# Reading a nanobody interface with GspE, swap by swap

The starting design is a nanobody modelled against the N-terminal domain of the type II secretion protein GspE, from Thermodesulfobacteriota.

Target: MVKDRFGQFLISKGIVNEAAVLKALDFQQQHTFTIGQLALTQHKLTVRQVLTILNTQIVSPKLFGEIAVELGYLTEQDFSDLIDLQKQKKPFLGEILVDMEEITAEQLNSLLIEFKKEMA

Starting binder: QVQLQESGGGLVQPGGSLRLSCAASGSILSNNLIGWYRQAPGKQREPVAISLNPRLLVYAEPVKGRFTISRDNAQNKVYLQMNSLKPEDTAVYYCWLVDELRQRYSWGQGTQVTVSS

Backbone model:
Amino acid sequence: MVKDRFGQFLISKGIVNEAAVLKALDFQQQHTFTIGQLALTQHKLTVRQVLTILNTQIVSPKLFGEIAVELGYLTEQDFSDLIDLQKQKKPFLGEILVDMEEITAEQLNSLLIEFKKEMA
Amino acid sequence: QVQLQESGGGLVQPGGSLRLSCAASGSILSNNLIGWYRQAPGKQREPVAISLNPRLLVYAEPVKGRFTISRDNAQNKVYLQMNSLKPEDTAVYYCWLVDELRQRYSWGQGTQVTVSS
Repeated sequence: MVKDRFGQFLISKGIVNEAAVLKALDFQQQHTFTIGQLALTQHKLTVRQVLTILNTQIVSPKLFGEIAVELGYLTEQDFSDLIDLQKQKKPFLGEILVDMEEITAEQLNSLLIEFKKEMA
Repeated sequence: QVQLQESGGGLVQPGGSLRLSCAASGSILSNNLIGWYRQAPGKQREPVAISLNPRLLVYAEPVKGRFTISRDNAQNKVYLQMNSLKPEDTAVYYCWLVDELRQRYSWGQGTQVTVSS
């Protein structure tokens, strides 16, 4: 089931099918920066801390950011800020669908206007 | 599920070089963590050289300047160039791939590296 609001909007309008939206969401996920990458580039963690977290992950199913907070290398606020940055840098689903040729750029522009009206 | 197969290990004299290769059965994605861990006799497995993405490479202090990790995403391979090898580098070297966002990971079977006179 597609949980993305814009993705659901496109499906409800019959513009794209669910399979195409799921493929685009998978592509979006593949091109989203991870918390570990952002923490290092934002200088919130040192190389040594990153390696310690990765070594802990060998025996733990916990997420990178969760381990970082448990070890005291990140605050909860640092983790929250990194999550917000990750969302900010995430590729836009609509542009992915254009790149996949599921919709045109002109269609995307019209659909975004319509989508914003329905969300208002 | 991605399967990993290491190769290139062997016996080498101190000061020598080896190049390890890790072949993946599927695509290595740009945001996948992939890298090399090693386990020496009687020790825990430890990270050696990790590619967090194609441009963000981290190294454990003992190998910095001597080992170089590289990716070939087009051929789904990752390499570890090991120069100036020391007896302390003797270990089984494992390739590890992590898709953090999908919470998926794979280990290779390991390849033995022995540095001895």

Numbering is sequential along each chain, not an antibody scheme. The binder's CDR1 sits by target Q29, Q30 and T32, while CDR2 and nearby framework cover Q37, L40 and the helical stretch from V47 to I58. CDR3 reaches target D26, T34 and L63.

All structures and outcomes here are model predictions, untested by experiment. Each candidate is compared with the reference, the best design so far. Swaps always name binder residues.

## 1. L101F and Y105Q

Q: What happens to binding with L101F and Y105Q?

A: It likely goes up, and this candidate becomes the reference. In CDR3, F101 keeps leucine's contacts with target Q29 and T32 and adds T34 and Q86, plausibly through its broader ring. Q105 grazes target Q57 and I58, where tyrosine had no steady partner. Binder Y37 loses a backbone hydrogen bond, and neither swap can take sole credit for the net gain.

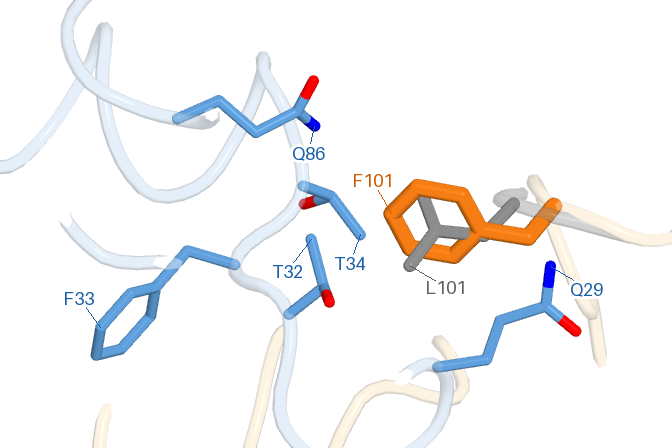
L101F by target Q29, T32, F33, T34 and Q86, with the old side chain gray, the new orange and the target blue. Each close-up shows one of several predicted models, with close polar atoms joined by dashes; the discussion ignores those that don't recur across predictions.

## 2. Q105L

Q: Would Q105L change how the binder holds the target?

A: Yes, predicted binding is far weaker. The model can no longer place the binder reliably. Glutamine only brushed target Q57 and I58, so its contacts do not explain so large a drop.

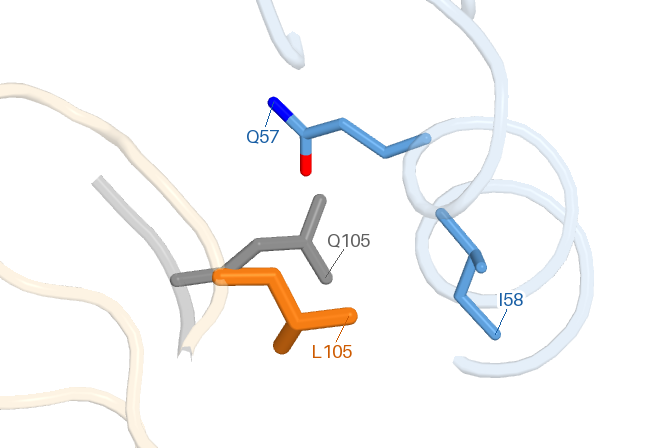
Q105L, laid onto the earlier pose, by target Q57 and I58.

## 3. F101T

Q: How does F101T compare with the reference?

A: It probably falls far short, and its placement is uncertain. Small, branched threonine presumably cannot cover the surface that the ring spans across target Q29, T32, T34 and Q86.

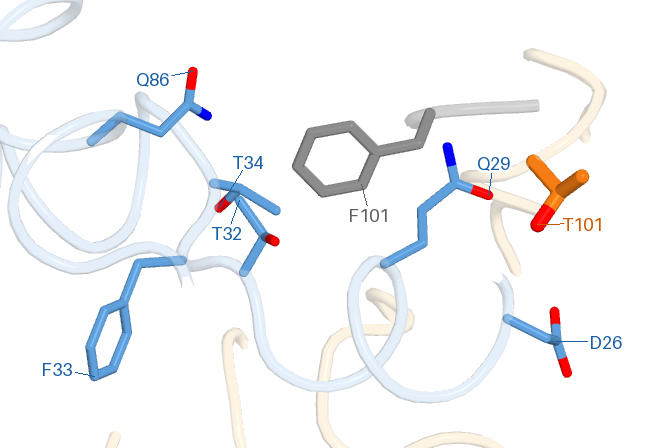
F101T, laid onto the earlier pose, by target Q29, T32, T34 and Q86.

## 4. N31I and F101I

Q: What do N31I and F101I do to binding?

A: It likely drops sharply, with no dependable pose. Isoleucine's side chain cannot reproduce the hydrogen bonds from N31, in CDR1, to the backbone of target Q29 and T32. The ring at 101 goes too, so either swap could be responsible.

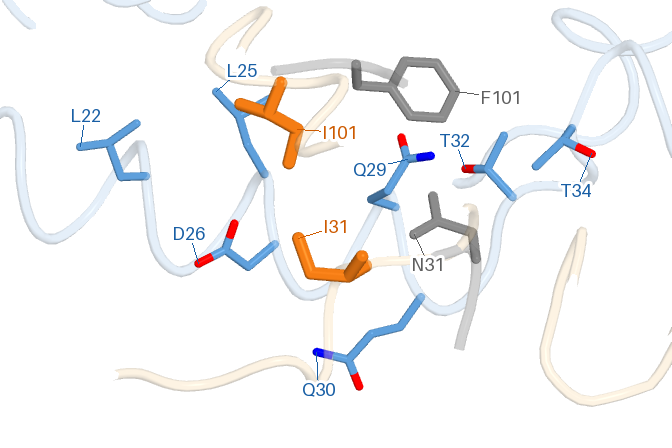
F101I and N31I near target Q29, Q30, T32 and T34.

## 5. R102G

Q: Would R102G bind any differently?

A: Yes, far more weakly in the model, which settles on no clear arrangement. Glycine removes the salt bridge to target D26 and may also loosen CDR3.

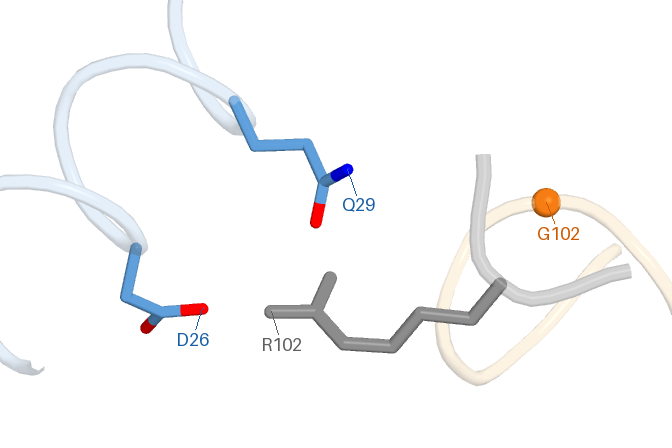
R102G, laid onto the earlier pose, by target D26 and Q29.

## 6. L29D and L52I

Q: How do L29D and L52I fare against the reference?

A: They probably do much worse, leaving the pose unresolved. Aspartate puts a charge where leucine rested on target Q30. In CDR2, isoleucine's branching might disturb the hydrogen bond from the binder's backbone to target Q37. The effects cannot be separated.

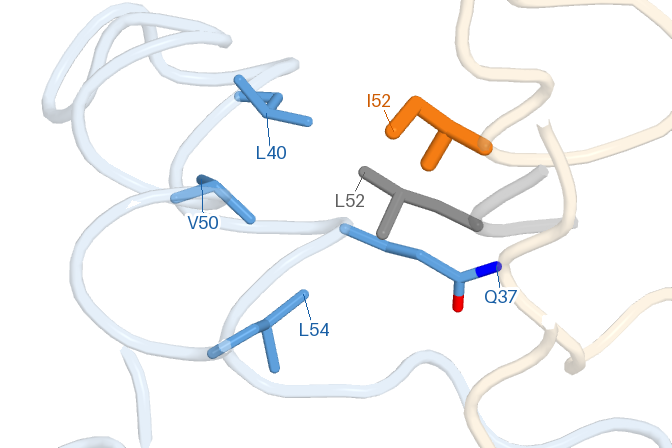
L52I near target Q37, L40, V50 and L54.

## 7. N53S and E100Q

Q: What happens to binding with N53S and E100Q?

A: It likely rises, and both swaps carry forward. S53 has lighter contact with target Q37 than asparagine had. Where glutamate skimmed target T34 and F64, Q100 rests on T34 and hydrogen-bonds to Q57. Binder Q103 also engages target L63 and the P61 backbone. A neutral amide may suit this uncharged patch, though the swaps share the result.

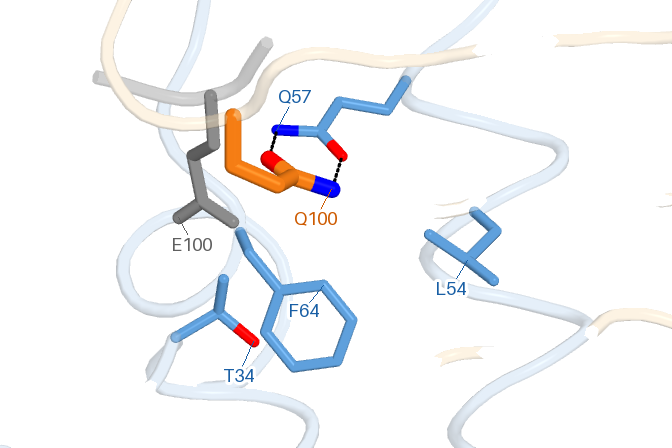
E100Q among target T34, L54, Q57 and F64.

## 8. L52N and Y59W

Q: Would L52N with Y59W alter binding?

A: Yes, it is expected to be much weaker, and no trustworthy pose emerges. Polar asparagine replaces a leucine lying against hydrophobic target L40, while tryptophan adds bulk where tyrosine grazed target V47 and L51. Either could unsettle CDR2.

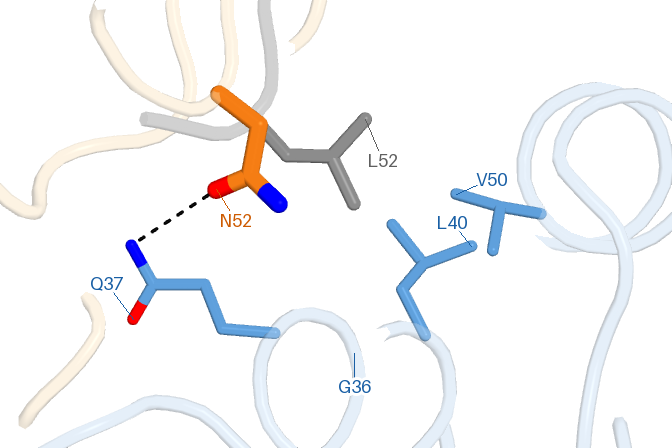
L52N near target G36, Q37, L40 and V50.

## 9. L29T and R102L

Q: How do L29T and R102L measure up?

A: They probably underperform the reference badly. T29 still meets target Q30, but L102 has no lasting partner in place of the D26 salt bridge. Hydrogen bonds from binder Q100 and Q103 also vanish. Given R102G, losing arginine is the likelier cause.

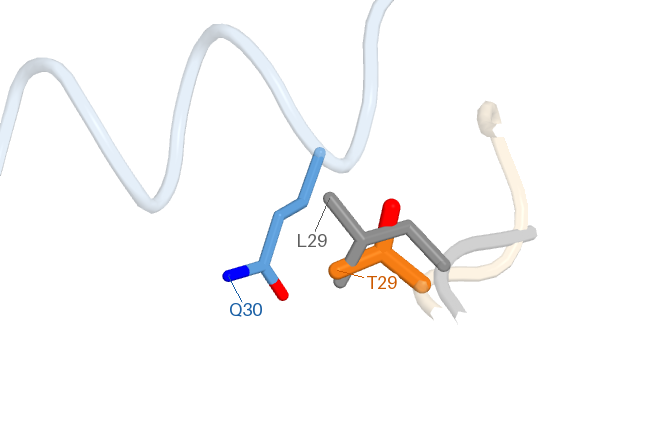
L29T beside target Q30.

## 10. L29Y and F101N

Q: What becomes of binding with L29Y and F101N?

A: It likely goes down. Y29 retains the contact with target Q30. N101 hydrogen-bonds to the target Q29 backbone but gives up the ring's contacts with T32, F33 and T34, which may be a poor trade.

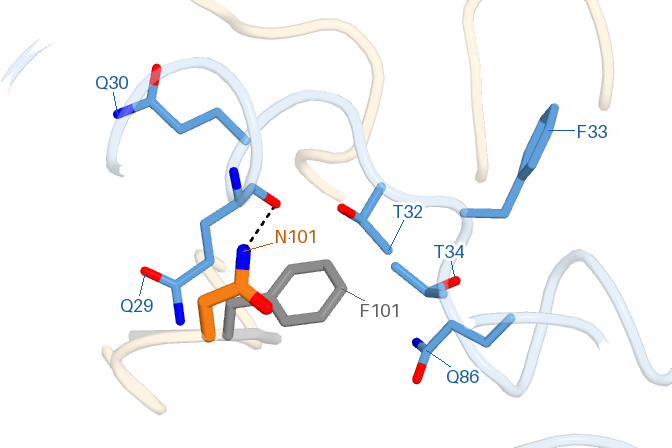
F101N near target Q29, T32, F33 and T34.

## 11. N32L and Q100E

Q: Would N32L and Q100E make a difference?

A: Yes, modelled binding is far weaker. Neither residue at binder position 32 touches the target steadily, though neighboring N31 loses its bond to the target T32 backbone. E100 gives up the hydrogen bond to target Q57 and only skims the patch. This fits a preference for glutamine, but L32 could also distort CDR1.

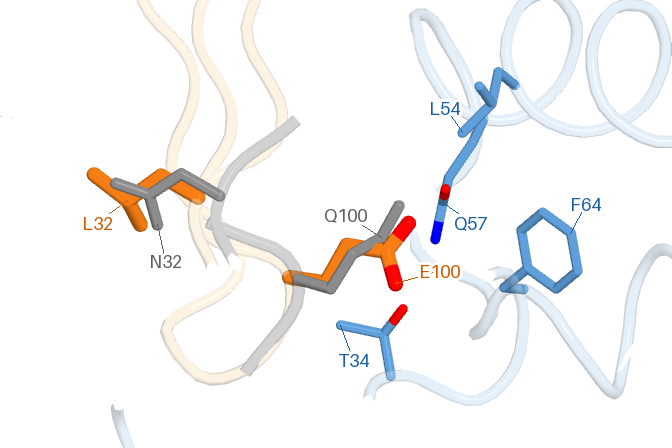
Q100E and N32L, with target T34, L54, Q57 and F64.

## 12. V98R

Q: How does V98R compare with the reference?

A: It probably outperforms it, and takes its place. Valine in CDR3 had no steady partner, whereas the longer arginine lies against target Q57, so reach may help. Elsewhere, binder I50 gains contact with target L51 and L54, while binder L52 loses its backbone bond to target Q37.

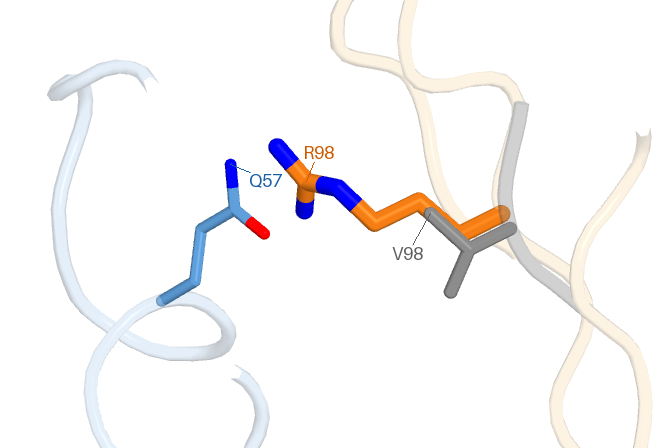
V98R beside target Q57.

## 13. L56V and F101H

Q: What happens to binding with L56V and F101H?

A: It likely stays put, so the reference stands. In CDR2, the shorter V56 keeps target Q37 but loses L40. H101 gives up target T34, yet still covers Q29 and T32 and hydrogen-bonds to the T32 backbone. A polar ring can apparently serve here.

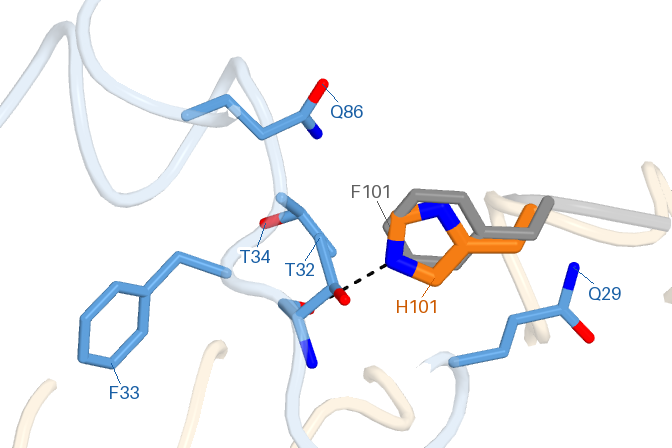
F101H near target Q29, T32 and T34.

## 14. L29N

Q: Would L29N bind any differently?

A: No, the prediction is essentially unchanged, and the swap is not kept. Asparagine meets target Q30 as leucine did, suggesting this contact does not need a hydrophobic side chain.

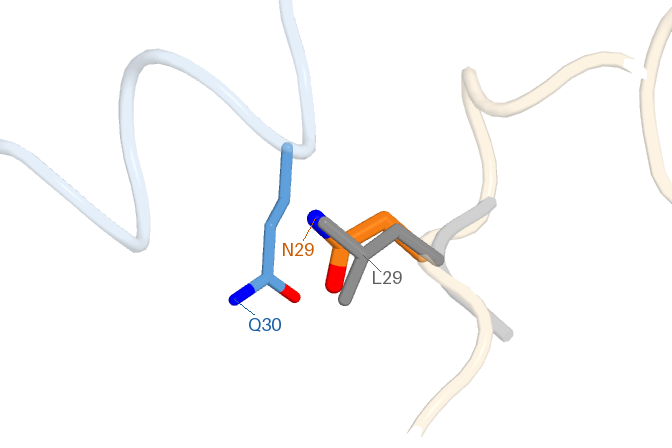
L29N beside target Q30.

## 15. F101N and Q105Y

Q: How do F101N and Q105Y fare?

A: They probably fall far below the reference. N101 holds target Q29 but loses T32 and T34. Q105, by now lying against target I58 and hydrogen-bonded to its backbone, gives way to a tyrosine that engages Q57 instead. Binder N31 also loses bonds to the target Q30 and T32 backbone. Both edges of the interface seem to suffer.

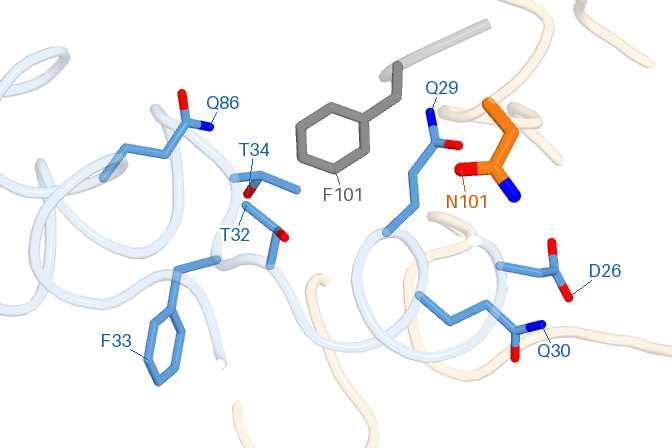
F101N near target Q29, Q30, T32 and T34.

## 16. Y59F and Q105E

Q: What do Y59F and Q105E do to binding?

A: It likely holds level, and neither is kept. F59 brushes target V47 and L51 as tyrosine did. E105 loses the bond to the target I58 backbone and only grazes Q57 and I58, so that bond appears dispensable.

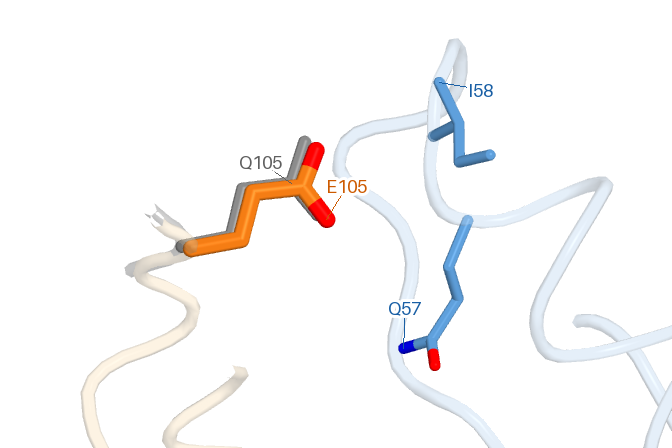
Q105E by target Q57 and I58.

## 17. L29Y and V58I

Q: Would L29Y with V58I shift binding?

A: No, it is computed to be about the same, and the reference stays. Y29 again meets target Q30. The larger residue at binder position 58 adds target V50 to V47 and L51, but binder L52 loses V50, so the contact may simply change hands.

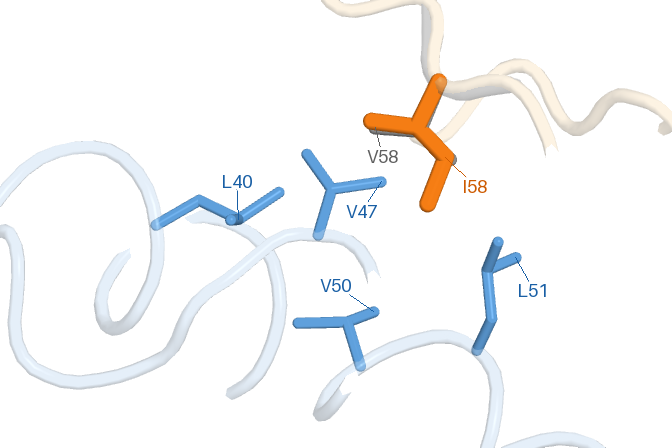
V58I among target L40, V47, V50 and L51.

## 18. R98L

Q: How does R98L compare with the reference?

A: It probably matches it, and is not adopted. Leucine only just reaches target Q57, so neither arginine's charge nor its fuller contact seems essential. The contacts leave the earlier gain over valine partly unexplained.

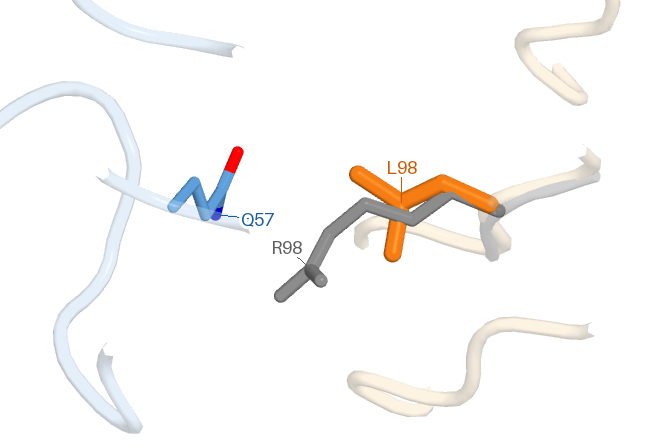
R98L beside target Q57.

## What this target wants

The best design is candidate 12, carrying N53S, V98R, E100Q, L101F and Y105Q. It is predicted to bind far better than the start, with a confidently modelled interface.

Final binder: QVQLQESGGGLVQPGGSLRLSCAASGSILSNNLIGWYRQAPGKQREPVAISLSPRLLVYAEPVKGRFTISRDNAQNKVYLQMNSLKPEDTAVYYCWLRDQFRQRQSWGQGTQVTVSS

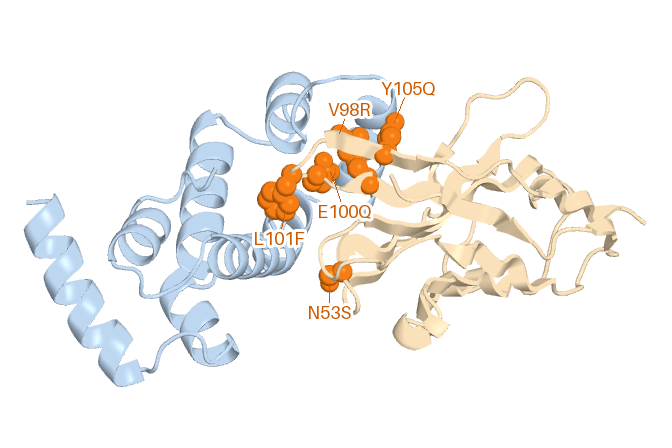
The final complex, with the target pale blue, the binder pale orange and side chains that differ from the start as orange spheres.

The predictions favor a ring at binder position 101, phenylalanine or possibly histidine, over target Q29 and T32, and arginine at 102 opposite target D26. Near target Q57 and I58, they favor glutamine at 100, arginine or leucine at 98, and glutamine or possibly glutamate at 105.

Binder N31 bonds to the backbone of target Q29, Q30 and T32, while binder L33, I50, L52, L56 and V58 cover hydrophobic target L40, V47, V50, L51 and L54. These look worth preserving, though none was swapped alone. Binder position 29 seems to accept asparagine or tyrosine, and conservative swaps at 56, 58 and 59 appear tolerated.

The clearest swaps to avoid are F101T, R102G and Q105L, each predicted to be very damaging alone. Asparagine or isoleucine at 101, leucine at 102, a return to glutamate at 100, and replacements of N31 or L52 are also suspect, though they were tried only in pairs.